User: The target is a Tetracyclin repressor-like C-terminal domain-containing protein from Bacillus pseudomycoides.

Target: MGVRYVEEIKKASNTFDKLKVFISVFTSLVHNDPFPRGCPIMNVTLEADDYHPLMAEQARIAMNQLLGIIEWIITKGIEQGELTSDTQAKQIAIIWISSLEGALALSRLYQDTTYLDTVSSRLLAELKKQITAN

Starting nanobody, numbered sequentially: QVQLVESGGGLVQAGGSLRLSCAASGFTDNVIVYAWYRQAPGKEREWVAAIFELIGLIKYADSVKGRFTISRDNAKNTVYLQMNSLKPEDTAVYYCYVFDEERYWGQGTQVTVSA

The predicted pose of the binder on its target:
Amino acid sequence: MGVRYVEEIKKASNTFDKLKVFISVFTSLVHNDPFPRGCPIMNVTLEADDYHPLMAEQARIAMNQLLGIIEWIITKGIEQGELTSDTQAKQIAIIWISSLEGALALSRLYQDTTYLDTVSSRLLAELKKQITAN
Amino acid sequence: QVQLVESGGGLVQAGGSLRLSCAASGFTDNVIVYAWYRQAPGKEREWVAAIFELIGLIKYADSVKGRFTISRDNAKNTVYLQMNSLKPEDTAVYYCYVFDEERYWGQGTQVTVSA
């Protein structure tokens, strides 16, 4: 996730739009990605635990950055009054990252964006309920 | 009501050009992906080109790089695919695709490139 894409996330005016920017980055990874088998961090994670402890540490750092971006977006939504103070930012981040990584892997495997788009649609719908409920 | 209406398909000789249009009405703001897909007879549907407008990124399938250009006219809510240097293997039904919270497909337009 390059510095440029973080700036696009920051520019979005509200939580929902920040998350749409995040999804757009993930969706772009399905096509003409230099990593032929899904997310490079997930591929290293699945392989590193067995063979290369240093690669496992690098994968953990990178995954923590992805989790942190979602957690930061949600925390900003709480600060700005879009979400209630009891909103579980870490739980949302875990669900979002786990779901998007799995869907990206499936979409690249089958060369079909259906998996990623379906998961993205559900994640946005669930968050939208939380925002409008406040 | 969301609608995607493609036009501009037809029969063209190899080496020729066509421009496809997709009128996209009924969408909300901040569309995640505008794209073109194609499906040749007896083959799987394949991605051709996409605009990720929220992050300022345009991508093309390797088979069409340098020959095809995707673009969008915001004022007309229309997505275009300019297809130059067409080859018989570009023969397919071309589909407009939009993802914005939900997935939307056009009905397709036939492109036939004769040798």

Expert: Every structure and outcome here comes from computed predictions of the interface, not from measurement.

User: What does I55G+L57N+E101W do to the nanobody?

Expert: In CDR2, Ile55 rests on target Tyr5, Ser24 and Val25, while Leu57 grazes target Tyr5 and Ser28. In CDR3, Glu101 forms a salt bridge with target Lys128. The variant ranks far worse, with no reliable pose, so the starting design remains the parent. Lost packing and charge pairing may both contribute.

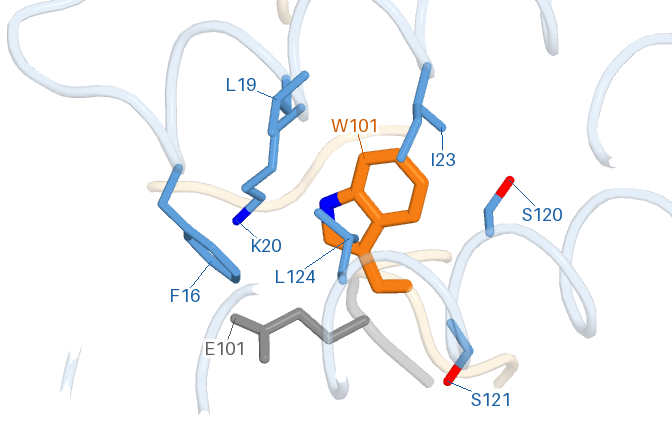
E101W overlaid on the starting pose near target Phe16, Lys20 and Ser121, with the old side chain gray, the new orange and the target blue. Dashes in these pictures mark polar contacts in a single prediction; the text goes by what most predictions agree on, which may be fewer bonds.

User: And N30L+F99S?

Expert: Asn30 in CDR1 hydrogen-bonds to target Asp17 and Lys20; Phe99 in CDR3 covers target Asp117, Ser120 and Ser121. Predicted binding is reduced. Leucine loses the Asp17 bond, and serine, probably too small, only brushes Asp117.

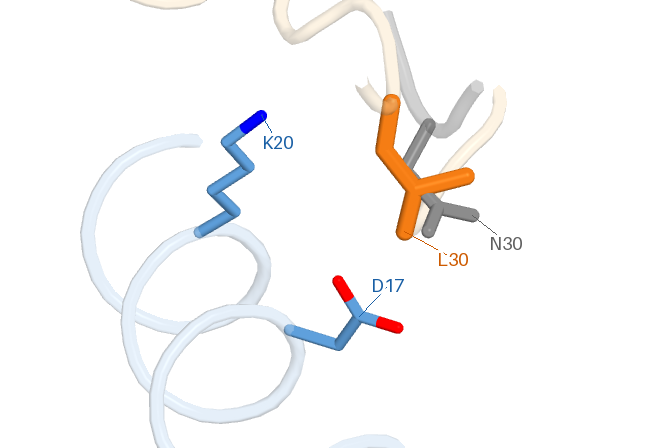
N30L beside target Asp17 and Lys20.

User: What about F52M+D100Y?

Expert: Phe52 in CDR2 lies against target Thr27 and Ser28, and Asp100 in CDR3 pairs with target Lys20. Predicted affinity decreases sharply. Methionine keeps that packing, but tyrosine finds no lasting partner and the pose shifts, possibly because nothing replaces the lost salt bridge.

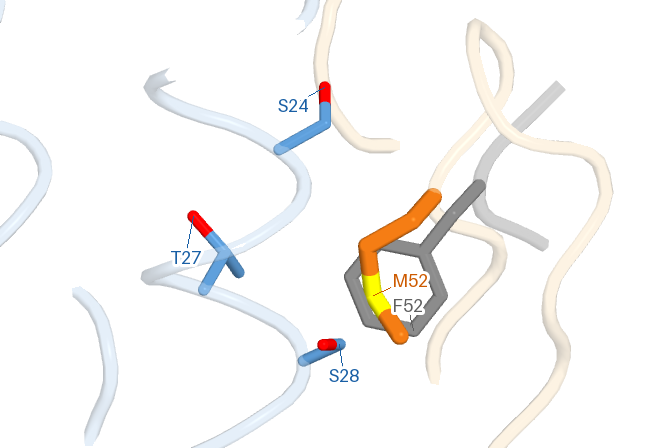
F52M near target Ser24, Thr27 and Ser28.

User: How does F52G+I55F+E101M fare?

Expert: The binder's Phe52 and Ile55 cover the target helix around Ser24 and Thr27, while its Glu101 reaches target Lys128. This step is far inferior by the score. No dependable pose emerges, so a cavity, crowding and lost charge are only possibilities.

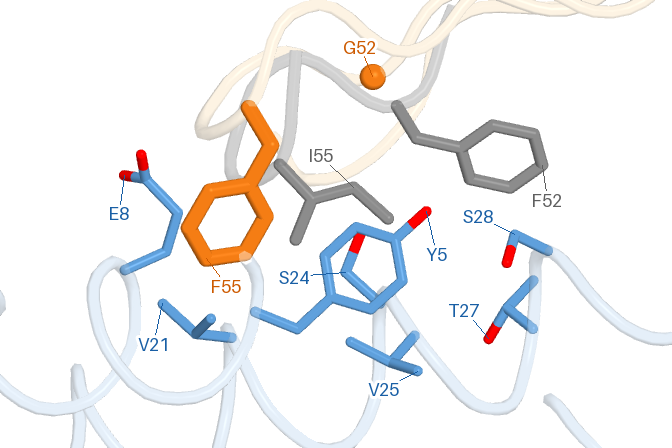
I55F+F52G overlaid on the starting pose near target Tyr5, Ser24 and Thr27.

User: And L54H+I55V+K59N?

Expert: In CDR2, Leu54 touches target Lys20 and Val21, Ile55 covers the target's Tyr5 patch, and Lys59 bonds to the target backbone at Ser28 and His31. The set is predicted to destabilize the complex greatly. Its placement is uncertain; reduced hydrophobic surface may matter.

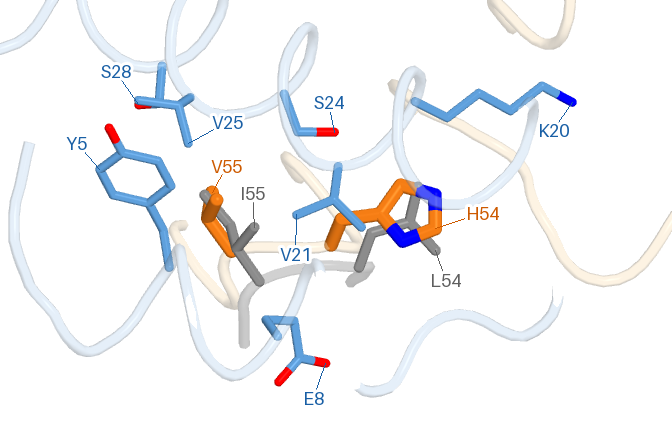
I55V+L54H near target Tyr5, Lys20 and Val21.

User: What happens with D29S+G56R+R103Q?

Expert: Asp29 in CDR1 skims target Lys20, Gly56 in CDR2 has no stable partner, and Arg103 in CDR3 contacts target Thr114 and Asp117. Predicted binding is improved, making this the new parent. Serine hydrogen-bonds to target Lys20 and glutamine to Thr118. Arginine pairs with target Glu8, despite the target's positive Arg4 and Lys11 nearby. The Lys20 salt bridge passes from binder Asp100 to Glu101. These polar contacts plausibly help, though no substitution is tested alone.

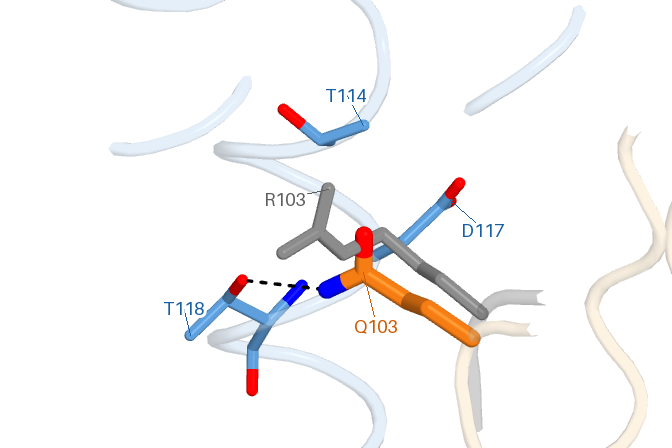
R103Q beside target Thr114, Asp117 and Thr118.

User: What does N30T+F52G+L57E do?

Expert: On the target, the asparagine bonds to Asp17, the phenylalanine covers Thr27 and Ser28, and the leucine skims Tyr5. The variant ranks far worse than the parent. It docks differently, with threonine at target Val3 and glutamate at target Asn64. Glycine at binder position 52 may remove an anchor.

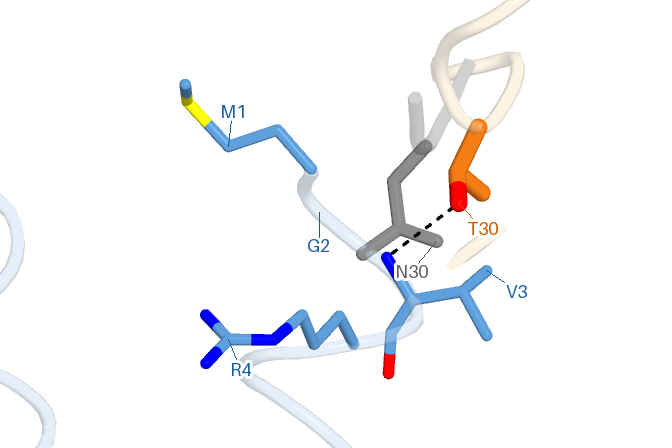
N30T near target Gly2 and Val3, with the parent overlaid on the variant's pose.

User: And L57T+Y97W?

Expert: Binder Leu57 makes only glancing contact, whereas Tyr97 in CDR3 leans on target Thr114 and hydrogen-bonds to Asp117. Predicted affinity decreases greatly, and no pose is trustworthy. Tryptophan lacks the hydroxyl and may be too bulky.

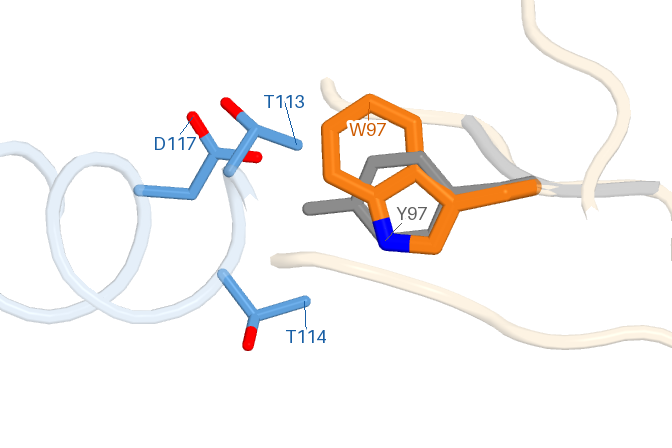
Y97W overlaid on the parent's pose near target Thr114 and Asp117.

User: How about V33T+F52L?

Expert: Val33 in CDR1 grazes target Thr27; binder Phe52 sits on target Thr27 and Ser28. The pair is superior by the score and becomes the parent. Those contacts persist and do not explain the gain. It may be indirect: binder Tyr37 gains a hydrogen bond to target Asp112, although other bonds disappear.

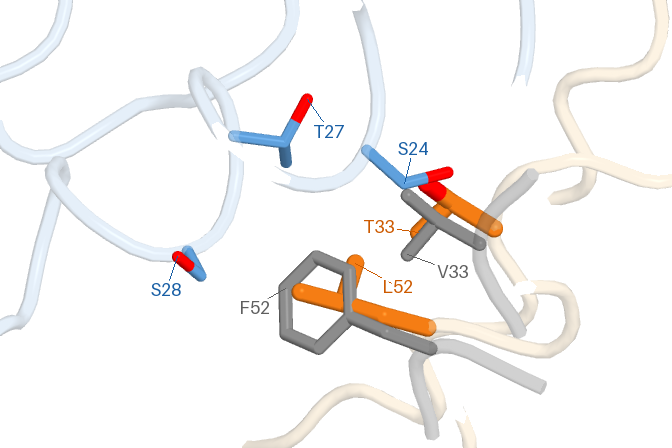
F52L+V33T near target Thr27 and Ser28.

User: And T33I+Y97F+D100S?

Expert: The threonine skims target Thr27, the tyrosine bonds to target Asp117, and the aspartate's backbone bonds to target Lys20. Predicted binding is greatly reduced, without a convincing pose. Losing binder Tyr97's hydroxyl is again a suspect.

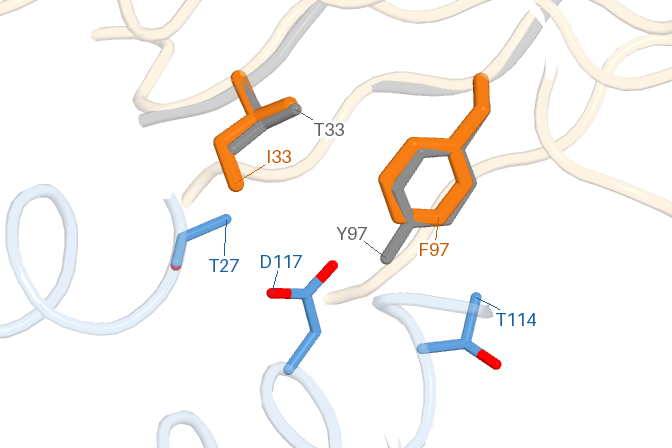
Y97F+T33I overlaid on the parent's pose near target Thr27, Thr114 and Asp117.

User: What comes of L57E+D100H?

Expert: Binder Leu57 brushes target Tyr5 and Ser28, and the backbone of binder Asp100 holds target Lys20. Predicted binding is essentially unchanged, so the parent stays. Glutamate gains a salt bridge to target Arg4 and a hydrogen bond to Tyr5, while histidine scarcely reaches Lys20. These effects may cancel.

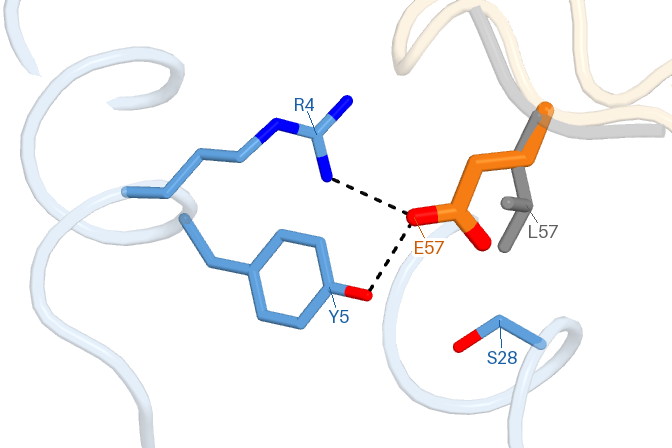
L57E near target Arg4, Tyr5 and Ser28.

User: And L52Y+F99Y?

Expert: The leucine rests on target Thr27 and Ser28, the phenylalanine on target Asp117, Ser120 and Ser121. This step ranks about level and is not kept. Binder Tyr52 retains the packing and Tyr99 hydrogen-bonds to target Asp117 and Ser121, perhaps offset by bonds lost from binder Tyr37.

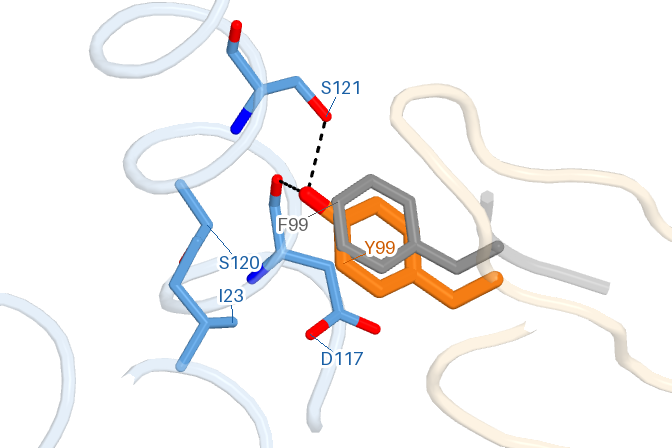
F99Y near target Asp117, Ser120 and Ser121.

User: What about F99K+E101I+Q103L?

Expert: In CDR3, Phe99 covers target Asp117, Glu101 pairs with target Lys20 and Lys128, and Gln103 bonds to target Thr118. Predicted affinity decreases steeply. The pose shifts; lysine bonds to target Ser120, but the Thr118 bond vanishes along with both salt bridges, probably the costlier loss.

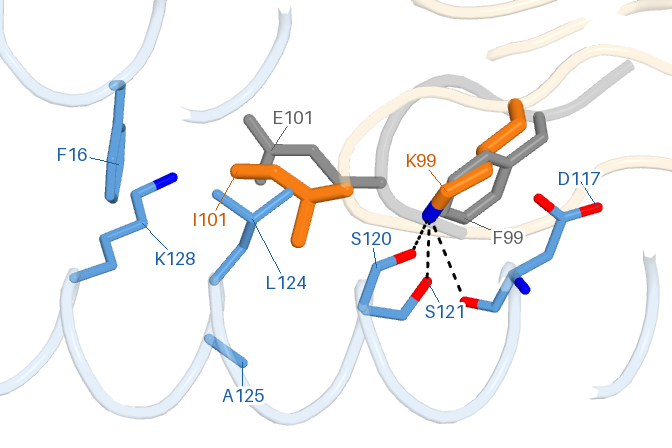
E101I+F99K near target Asp117, Ser121 and Lys128.

User: And N30H+D100R+E101I?

Expert: All three residues contact target Lys20, with asparagine also holding target Asp17 and glutamate target Lys128. The result is far inferior by the score and cannot be placed reliably. Trading two acids for a positive charge near target lysines probably hurts.

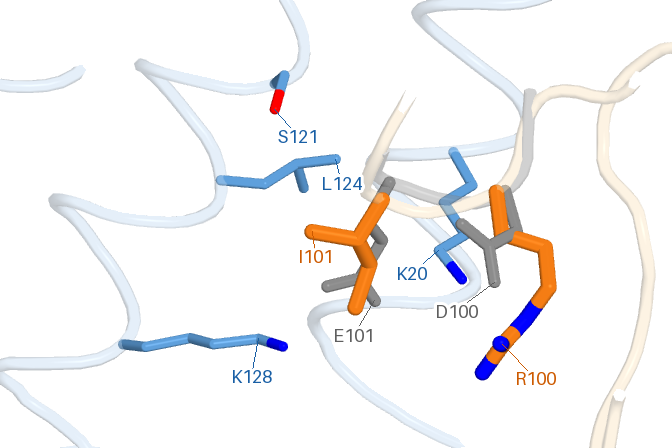
E101I+D100R overlaid on the parent's pose near target Lys20 and Lys128.

User: How does S29N+I32N+D100T fare?

Expert: Each old residue meets target Lys20, serine only faintly, and Ile32 in CDR1 also presses against target Ile23. The step ranks worse. Binder Asn32 makes only light contact, the other two disengage, and binder Asn30 loses its bonds, suggesting a loosened CDR1.

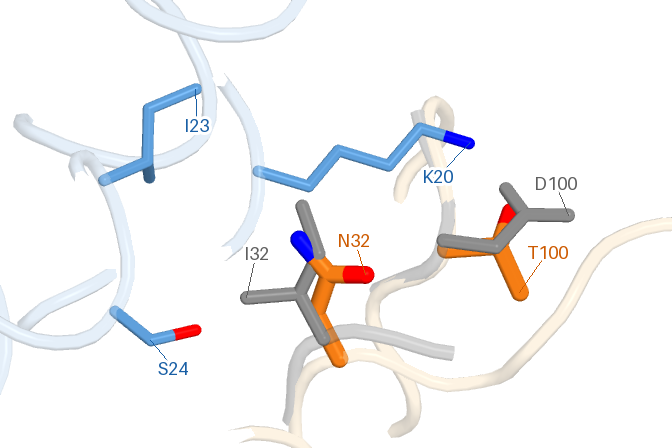
I32N+D100T near target Lys20, Ile23 and Ser24.

User: And I32K+F99R+Q103Y?

Expert: The isoleucine lies on target Lys20 and Ile23, the other two on target Asp117. This is predicted to destabilize the complex severely, leaving no credible pose. Positive charges may fit these packing sites poorly.

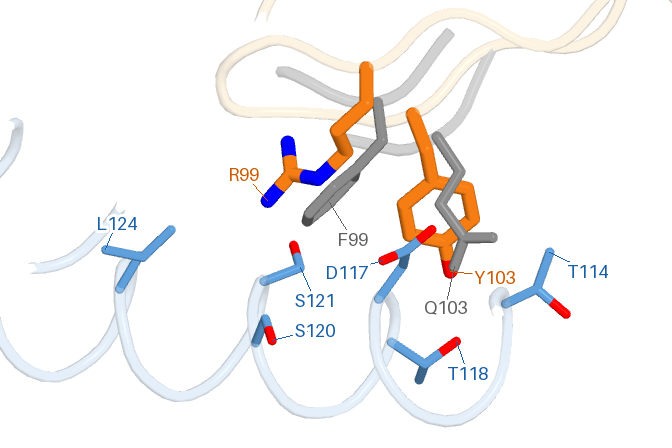
F99R+Q103Y overlaid on the parent's pose near target Asp117, Thr118 and Ser121.

User: What about S29H+I32M+Q103M?

Expert: On the target, the serine grazes Lys20, the isoleucine covers Lys20 and Ile23, and the glutamine bonds to Thr118. Predicted binding is about unchanged, and the parent stays. Histidine finds no lasting partner, but both methionines pack against the target, perhaps compensating for lost hydrogen bonds.

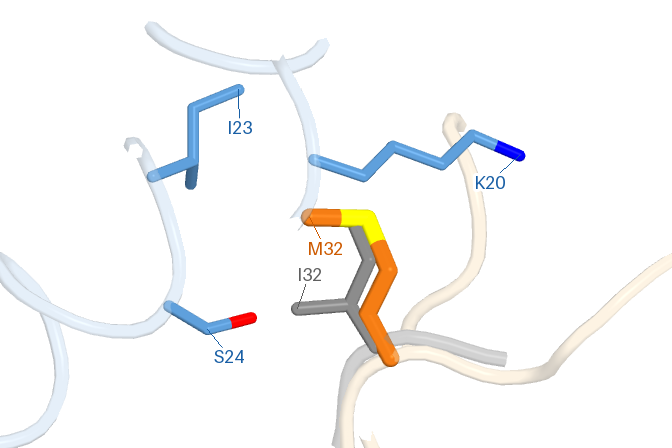
I32M near target Lys20 and Ile23.

User: Which design is best overall, and what does this target want?

Expert: The best, carrying D29S+V33T+F52L+G56R+R103Q, ranks far better than the start: QVQLVESGGGLVQAGGSLRLSCAASGFTSNVITYAWYRQAPGKEREWVAAILELIRLIKYADSVKGRFTISRDNAKNTVYLQMNSLKPEDTAVYYCYVFDEEQYWGQGTQVTVSA

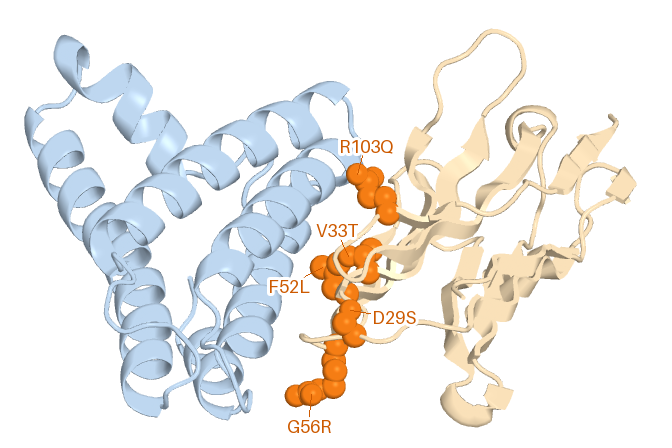
The final complex, with the target pale blue, the binder pale orange and substituted side chains as orange spheres.

The predictions favor hydrophobic binder residues at 32, 54 and 55 and a substantial side chain, such as leucine, at 52, along the target helix from Lys20 to Ser28. In CDR3 they favor Tyr97 bonding to target Asp117, an aromatic ring at 99, and Glu101 between target Lys20 and Lys128. Binder Ser29, Arg56 and Gln103 are favored as a group. Because the substitutions always come together, each single-position preference remains an inference. With that caveat, the predictions disfavor glycine at 52 or 55, positive charge at 32, 99 or 100, and losing the acid at 101.